# Editing a minibinder against ribosomal protein uL18

The target was large ribosomal subunit protein uL18 from the Parcubacteria group, possibly a single domain of it.

Target sequence: MKKQLQRQRRKQRTRAKIYGTTERPRLSVFRSLNHIYAQIINDEKSITLVSASDLELKKEKKAAKKELAREVGKLLASKAKDKKINQVVFDKSSFRYHGRVKELAEGAREGGLKF

Starting minibinder sequence: GGEEEEEEEEEEEELEELLERAESLRLRGEFLKFVAEANKEEIEELREGVKKGKMSEEEAEEEIEKLMKYFRDQKRQYKKNLKEFKEFVEELEQ

The two are predicted to dock like this:
Amino acid sequence: MKKQLQRQRRKQRTRAKIYGTTERPRLSVFRSLNHIYAQIINDEKSITLVSASDLELKKEKKAAKKELAREVGKLLASKAKDKKINQVVFDKSSFRYHGRVKELAEGAREGGLKF
Amino acid sequence: GGEEEEEEEEEEEELEELLERAESLRLRGEFLKFVAEANKEEIEELREGVKKGKMSEEEAEEEIEKLMKYFRDQKRQYKKNLKEFKEFVEELEQ
Repeated sequence: MKKQLQRQRRKQRTRAKIYGTTERPRLSVFRSLNHIYAQIINDEKSITLVSASDLELKKEKKAAKKELAREVGKLLASKAKDKKINQVVFDKSSFRYHGRVKELAEGAREGGLKF
Repeated sequence: GGEEEEEEEEEEEELEELLERAESLRLRGEFLKFVAEANKEEIEELREGVKKGKMSEEEAEEEIEKLMKYFRDQKRQYKKNLKEFKEFVEELEQ
């Protein structure tokens, strides 16, 4: 006799925010004064699938923050490709689509992510 | 082998879910650390700005509170994910 191990999943967040699904997970960006971090999140499962930040990059001194942001986007896309993530929804709710955030998005597009 | 194959498939699915949740928790923990370190840097710069007369203490305190609120929200989310992971692991022991 086998016990069913199905667990009730917690309710998915159903707010007025951008929502990432299994097929189109959410690309979320955090930007601080000196650093930038990006995550690809499946909101249905409440898990982070991949992430990338400027701290992972070995950059020459004097590299512009915008150039680093673009490289973070490319790195994120590379990790996403390894996990067969091809399309995302970009989360514009937390930080303005401008400057380093925009550069990260452009780098992700250059790396093959569709959004 | 219907019953044995079903049990093996369920066990493999549990392992895959465990690995996925564990990796997610690791990545979210790295993010929380990243936010904490970024806040530390930015708070130091805000306080330097006050010492140099580039902003008032009140302006700096407002910015610091925004940074700490964001961190507390991220910490709360991480703690929730950690609790969910522990619950999942406890279910596997059955």

All structures and effects on binding described here were computed, not measured.

## 1. Glu42→Asp

Shortening Glu42 to Asp in the binder's first helix was predicted to be advantageous. Both residues rested against Leu33, in a target loop, and hydrogen-bonded to its backbone. The unchanged contacts did not explain the gain, although a shorter acid may give up less flexibility on binding. This design replaced the starting sequence as the baseline, the best design so far.

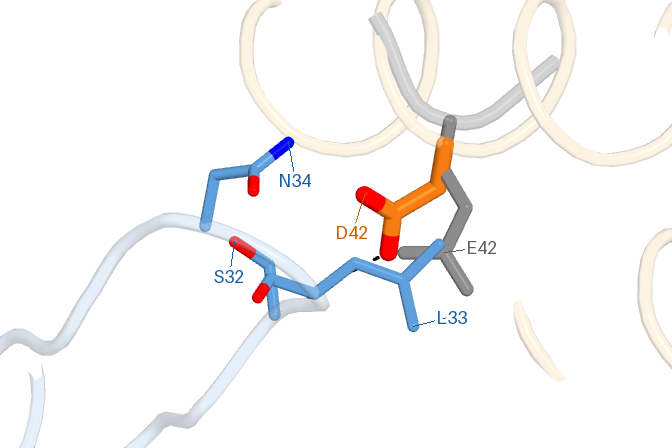
Glu42→Asp beside target Ser32, Leu33 and Asn34, with the old side chain gray, the new one orange and target residues blue. Here and below, any dashes link polar atoms that lie close in one sampled model; the text follows the consensus of the predictions, so the two can differ.

## 2. Phe34→Thr

Phe34→Thr, in the first helix, was predicted to be tolerated, with no gain over the baseline. The ring had covered target Phe30, His35, Ile36, Tyr37, Ser53 and Leu55, whereas threonine kept only Leu55. The binder shifted, loosening its hold on target Phe30 but forming a salt bridge from its Glu23 to target Lys83, which may have compensated. The baseline was retained.

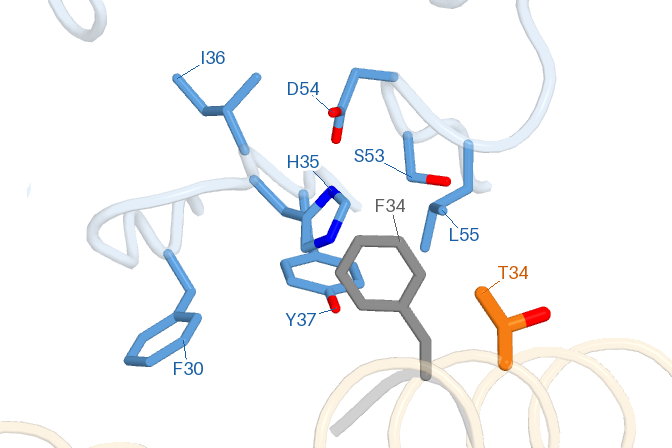
Phe34→Thr with target Phe30, His35, Tyr37 and Leu55.

## 3. Glu14→Leu, Ala38→Gly and Phe88→Val

Together, Glu14→Leu, Ala38→Gly and Phe88→Val were computed to be favorable. Positions 14 and 88 made no lasting target contact before or after. Ala38, in the first helix, had lain against target Phe30, while glycine only grazed His35, Tyr37 and Leu55.

The binder settled into a new position. Its Glu23 paired with target Lys83, its Leu27 exchanged Val50 for Leu49, and its Phe31 left Phe30. Removing the methyl group at position 38 may have allowed this movement, but no edit was tested alone. All three entered the new baseline, alongside Asp42.

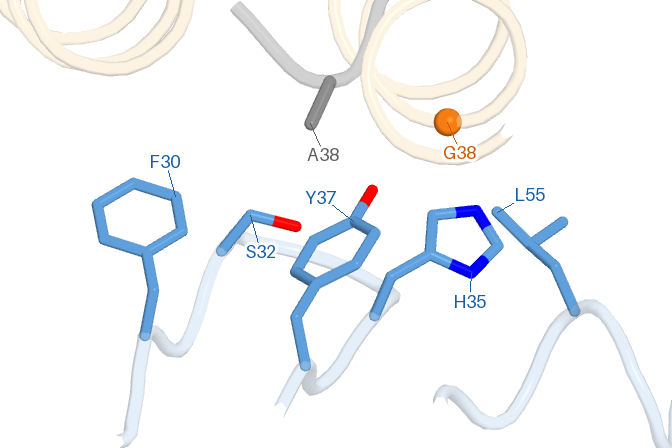
Ala38→Gly with target Phe30, His35, Tyr37 and Leu55.

## 4. Phe34→Thr on the new baseline

When repeated, Phe34→Thr was computed to be neutral and was not adopted. Phenylalanine now lay against Leu55 and Glu56 in a target helix, while threonine touched Tyr37 and Leu55. Its methyl group apparently supplied enough nonpolar contact to make the ring dispensable.

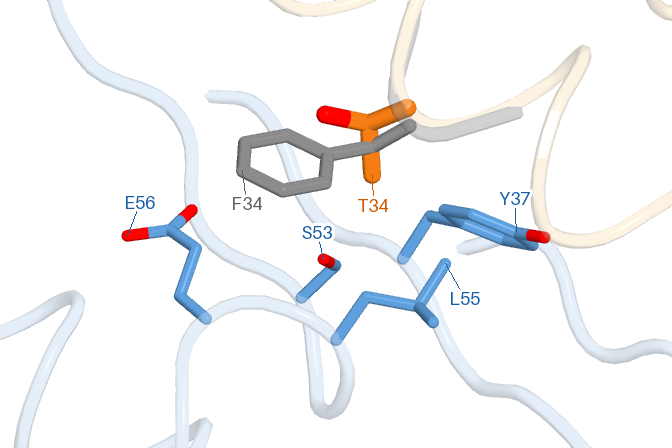
Phe34→Thr with target Tyr37, Leu55 and Glu56.

## 5. Ser24→Trp, Phe31→Ser and Asp42→Tyr

The combination of Ser24→Trp, Phe31→Ser and Asp42→Tyr was predicted to be severely damaging and was discarded. No reliable binding arrangement emerged, so only the former contacts could be examined. Along the first helix, Ser24 had touched target Ile47 and hydrogen-bonded to the Thr48 backbone, and Phe31 had covered target Tyr37, Gln39 and Ser51. Asp42 had hydrogen-bonded to target Ser32 and Asn34. Crowding from either new ring, or loss of the phenylalanine's surface, could have been responsible.

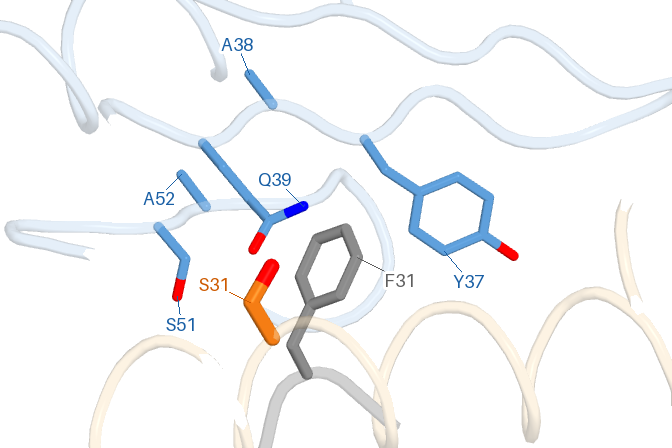
Phe31→Ser, superimposed on the baseline pose, with target Tyr37, Gln39 and Ser51.

## 6. Gly38→Lys, Leu67→Ile and Tyr70→Phe

Introducing Gly38→Lys, Leu67→Ile and Tyr70→Phe was computed to be strongly unfavorable, and the baseline stood. Lys38 pressed against target His35, which glycine had only brushed. In the second helix, Ile67 lost leucine's contacts with target Phe30 and Ser32, while Phe70 still met Phe30 as tyrosine had. The binder moved, breaking its Glu23 salt bridge to target Lys83. Added bulk at 38 and altered branching at 67 were both plausible causes.

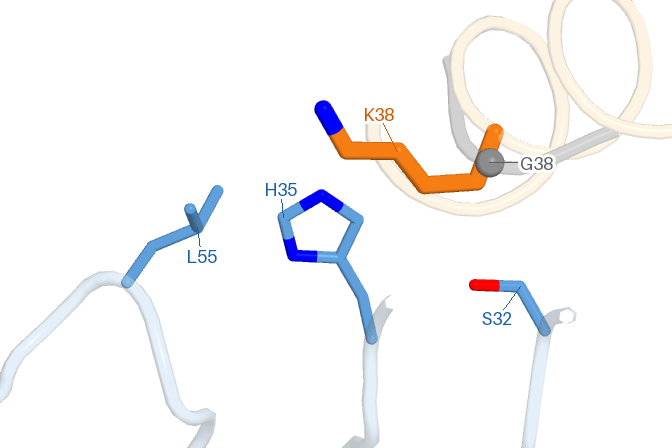
Gly38→Lys with target Ser32, His35 and Leu55, the old binder superimposed on the new pose.

## 7. Phe34→Gln, Glu41→Ala and Leu46→Phe

Phe34→Gln, Glu41→Ala and Leu46→Phe were jointly predicted to be highly damaging; the complex could not be modelled with confidence, and none was kept. Alanine could not reproduce the hydrogen bond from Glu41 to target His35, and a ring at 46 may have fitted poorly where leucine had met target Leu33. Since threonine had been accepted at 34, losing that ring seemed an insufficient explanation, although the more polar glutamine might suit target Leu55 less well.

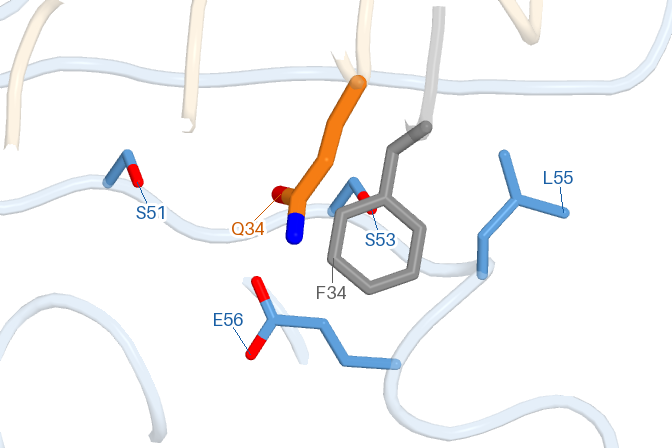
Phe34→Gln, overlaid on the baseline pose, with target Ser53, Leu55 and Glu56.

## 8. Glu12→Ala

Glu12→Ala was predicted to be tolerated but brought no benefit, leaving the baseline unchanged. Neither residue, early in the first helix, maintained contact with the target, so this charge appeared unimportant to recognition.

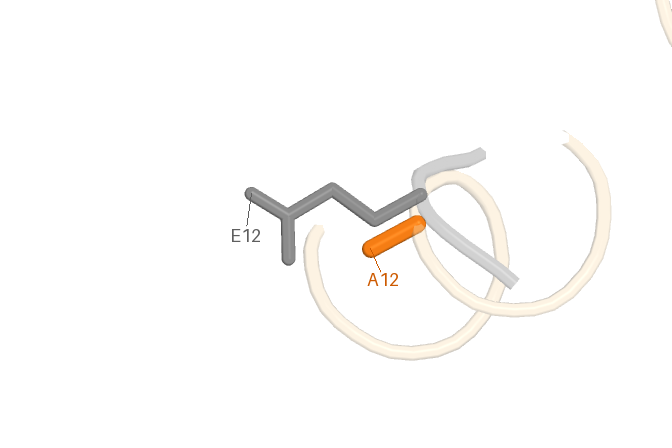
Glu12→Ala, with no target residue near enough to draw.

## 9. Val35→Ile

The computed effect of Val35→Ile was neutral. Both branched side chains lay against Tyr37 on a target strand, and binder Phe31 gained contact with target Ala38. The site evidently had room for an extra carbon without rewarding it, and valine stayed in the baseline.

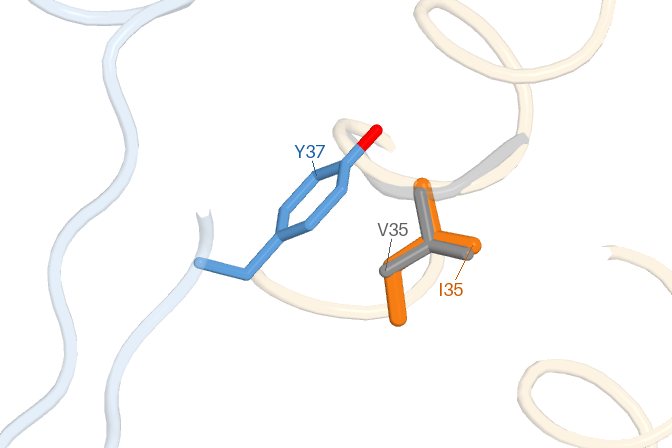
Val35→Ile against target Tyr37.

## 10. Phe31→Tyr, Phe34→Met and Leu46→Met

As a group, Phe31→Tyr, Phe34→Met and Leu46→Met were predicted to be tolerated, without displacing the baseline. Tyr31 preserved the aromatic contact with target Tyr37, Gln39 and Ser51. Met34 kept target Leu55 and Glu56 and added Ser53, whereas Met46 only skimmed target Leu33, which leucine had met more fully. These substitutions largely conserved nonpolar surface, though small gains and losses may have cancelled.

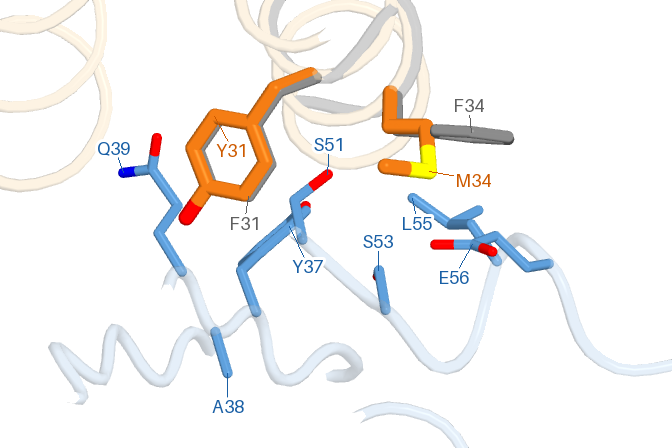
Phe31→Tyr and Phe34→Met with target Tyr37, Gln39, Ser51, Leu55 and Glu56.

## 11. Glu20→Asp, Val35→Ala and Asp42→His

Combining Glu20→Asp, Val35→Ala and Asp42→His was computed to be very unfavorable, yielding no dependable complex, and the edits were dropped. Glu20 had formed a salt bridge with target Lys45, which a shorter acid might not reach. Alanine offered target Tyr37 less surface than valine, and histidine replaced the compact carboxylate at the target's Ser32–Asn34 loop. The individual costs could not be separated.

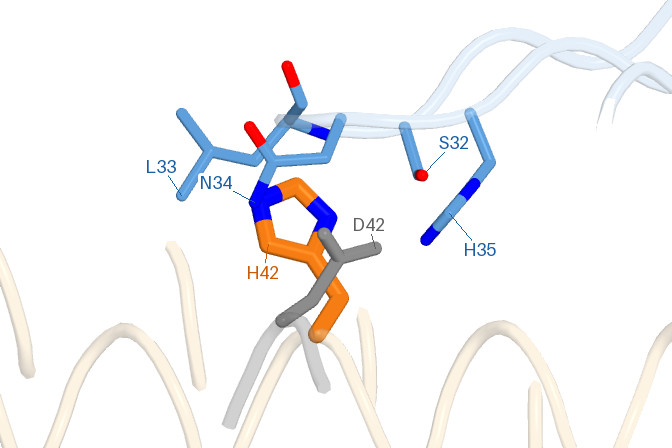
Asp42→His, placed on the baseline pose, with target Ser32, Leu33, Asn34 and His35.

## 12. Glu37→Asn, Gly38→Ala and Glu84→Ala

The design carrying Glu37→Asn, Gly38→Ala and Glu84→Ala was predicted to be strongly damaging relative to the baseline and was set aside. Glu37 and Glu84 had only grazed target Leu55 and Ser46, respectively, and their replacements made no persistent contact. The restored Ala38 again met target Phe30, as did binder Phe31 and Phe34, while the bridge to target Lys83 disappeared. This partial return to the starting arrangement supported a role for Gly38, although the removal of two acids confounded the comparison.

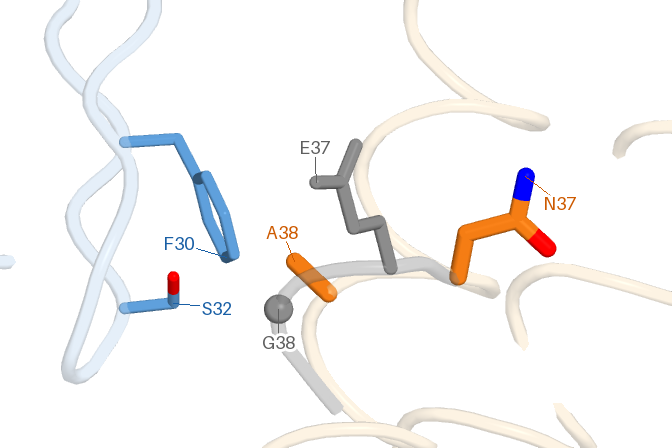
Gly38→Ala and Glu37→Asn with target Phe30 and Ser32, the old binder overlaid on the new pose.

## 13. Lys66→Arg

In the second helix, Lys66→Arg was predicted to be tolerated, performing much like the baseline. Lysine had scarcely reached target Phe30, whereas arginine lay against it and hydrogen-bonded to the backbone of target Arg31. The added contacts gave no evident advantage, and the edit was not carried forward.

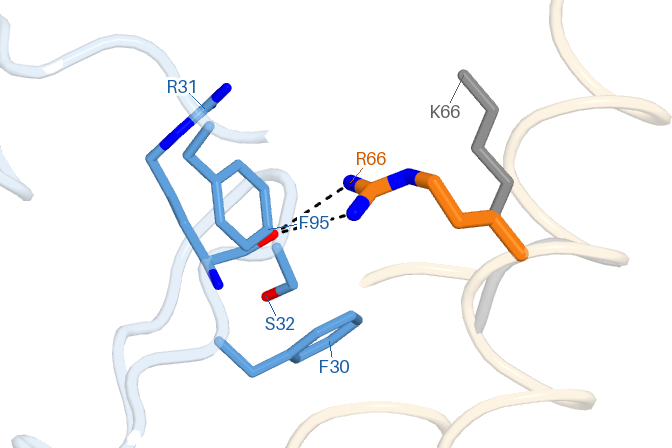
Lys66→Arg with target Phe30, Arg31, Ser32 and Phe95.

## 14. Asn39→Thr, Asp42→Asn and Glu45→Leu

Asn39→Thr, Asp42→Asn and Glu45→Leu together were computed to be highly unfavorable and were rejected. Position 39 remained marginal, brushing target Phe30 instead of Tyr37. Asn42 lost aspartate's hydrogen bonds to the target loop, and Leu45 kept contact with target Leu33 but could not bond to Asn34 as glutamate had. The binder shifted and lost its salt bridges to target Lys45 and Lys83. Neutralizing the acids may thus have released an anchor that positioned the whole helix.

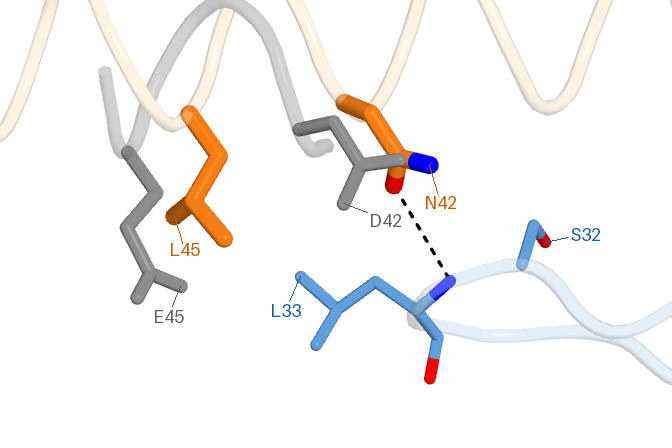
Asp42→Asn and Glu45→Leu with target Ser32 and Leu33, the old binder aligned to the new pose.

## 15. Gly38→Leu, Glu45→Ala and Lys66→Arg

A large damaging effect was predicted for Gly38→Leu, Glu45→Ala and Lys66→Arg, so the baseline was kept. Leu38 lodged against target His35, Ala45 lost the hydrogen bond to target Asn34, and Arg66 merely grazed target Phe95. In the displaced complex, binder Lys80 approached the like-charged target Arg15. Because Arg66 alone had been tolerated, bulk at 38 or the missing acid at 45 was the likelier cause.

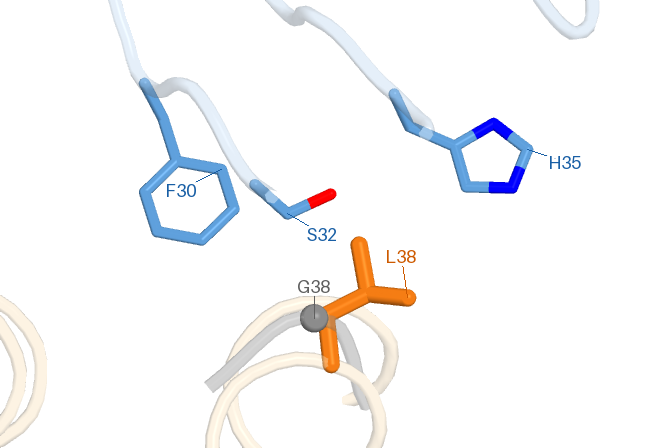
Gly38→Leu with target Phe30, Ser32 and His35, the old binder superimposed on the new pose.

## 16. Glu20→Lys, Glu23→Ile and Tyr70→Ile

Glu20→Lys, Glu23→Ile and Tyr70→Ile were collectively computed to be severely unfavorable, giving no trustworthy docking arrangement, and were not retained. The glutamates had paired with target Lys45 and Lys83; lysine would be expected to repel the former, and isoleucine could not pair with the latter. Position 70 also lost the ring that had met target Phe30. Any of these changes could have contributed.

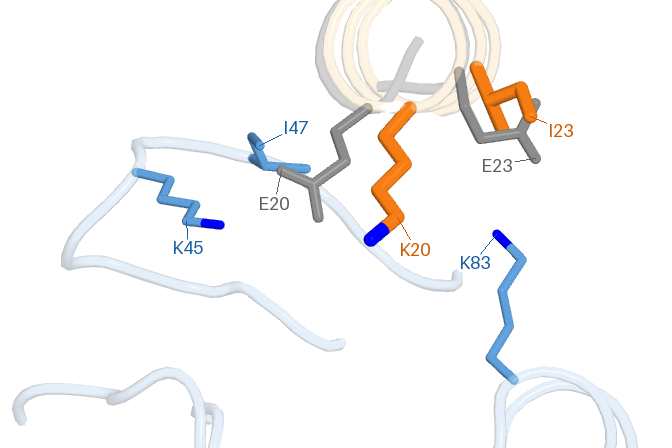
Glu20→Lys and Glu23→Ile with target Lys45, Ile47 and Lys83.

## 17. Ala22→Ser

Ala22→Ser was predicted to have essentially no effect, and the baseline remained. Neither side chain at this first-helix position engaged the target consistently, so the new hydroxyl had no steady partner there.

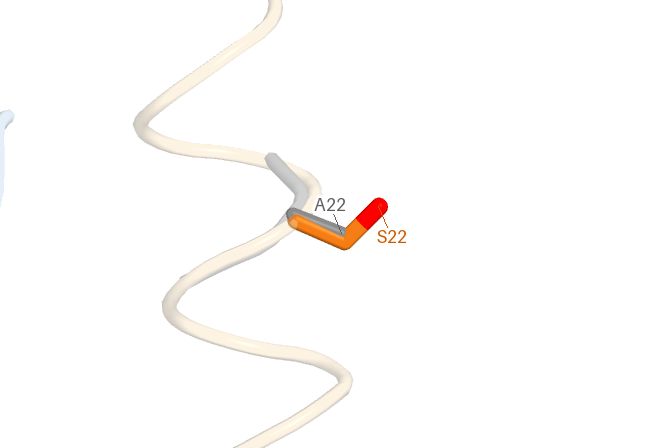
Ala22→Ser, with no target residue close enough to show.

## The best design and the target's preferences

Design 3 was the best overall, carrying Glu14→Leu, Ala38→Gly, Glu42→Asp and Phe88→Val. It was predicted to be far more favorable than the starting binder, with a confidently modelled interface.

Final sequence: GGEEEEEEEEEEELLEELLERAESLRLRGEFLKFVAEGNKEDIEELREGVKKGKMSEEEAEEEIEKLMKYFRDQKRQYKKNLKEFKEVVEELEQ

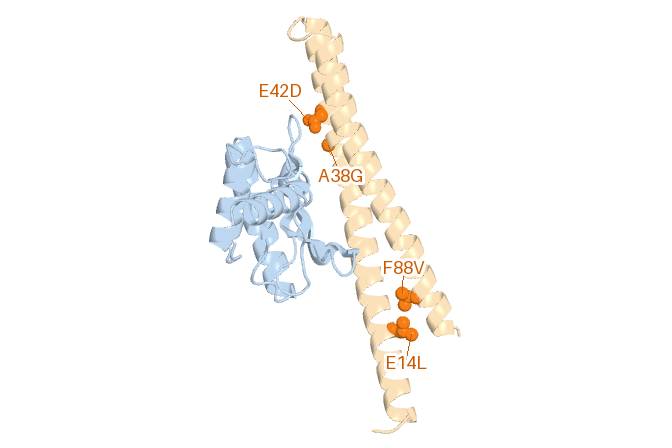
The whole final complex, with the target pale blue, the binder pale orange and side chains differing from the start as orange spheres.

The predictions favored a first helix held by acids at either end of its binding face. Binder Glu20 and Glu23 paired with target Lys45 and Lys83, while Glu41, Asp42 and Glu45 hydrogen-bonded to the target's Ser32–His35 loop. The preference for Asp over Glu at 42 was the only gain traced to a single edit.

Between these anchors, the favored binder had a small polar residue at 24, leucine at 27 and arginine at 28 along the target's Ile47–Leu49 strand. An aromatic residue at 31 and Val or Ile at 35 covered target Tyr37, and glycine occupied position 38. Position 34 was permissive, accepting Phe, Thr or Met beside target Leu55. Binder Leu46 met target Leu33, and the second helix contributed Leu67 and Tyr70 against target Phe30, with Gln74 and Asn81 hydrogen-bonding to target Gln39 and Ser46.

The predictions argued against removing the anchoring acids, enlarging position 38, placing rings at 24 or 42, or shrinking the nonpolar residues at 31 and 35, although each warning came from combined edits. Additional contacts alone, as with Arg66, were not enough to improve predicted binding.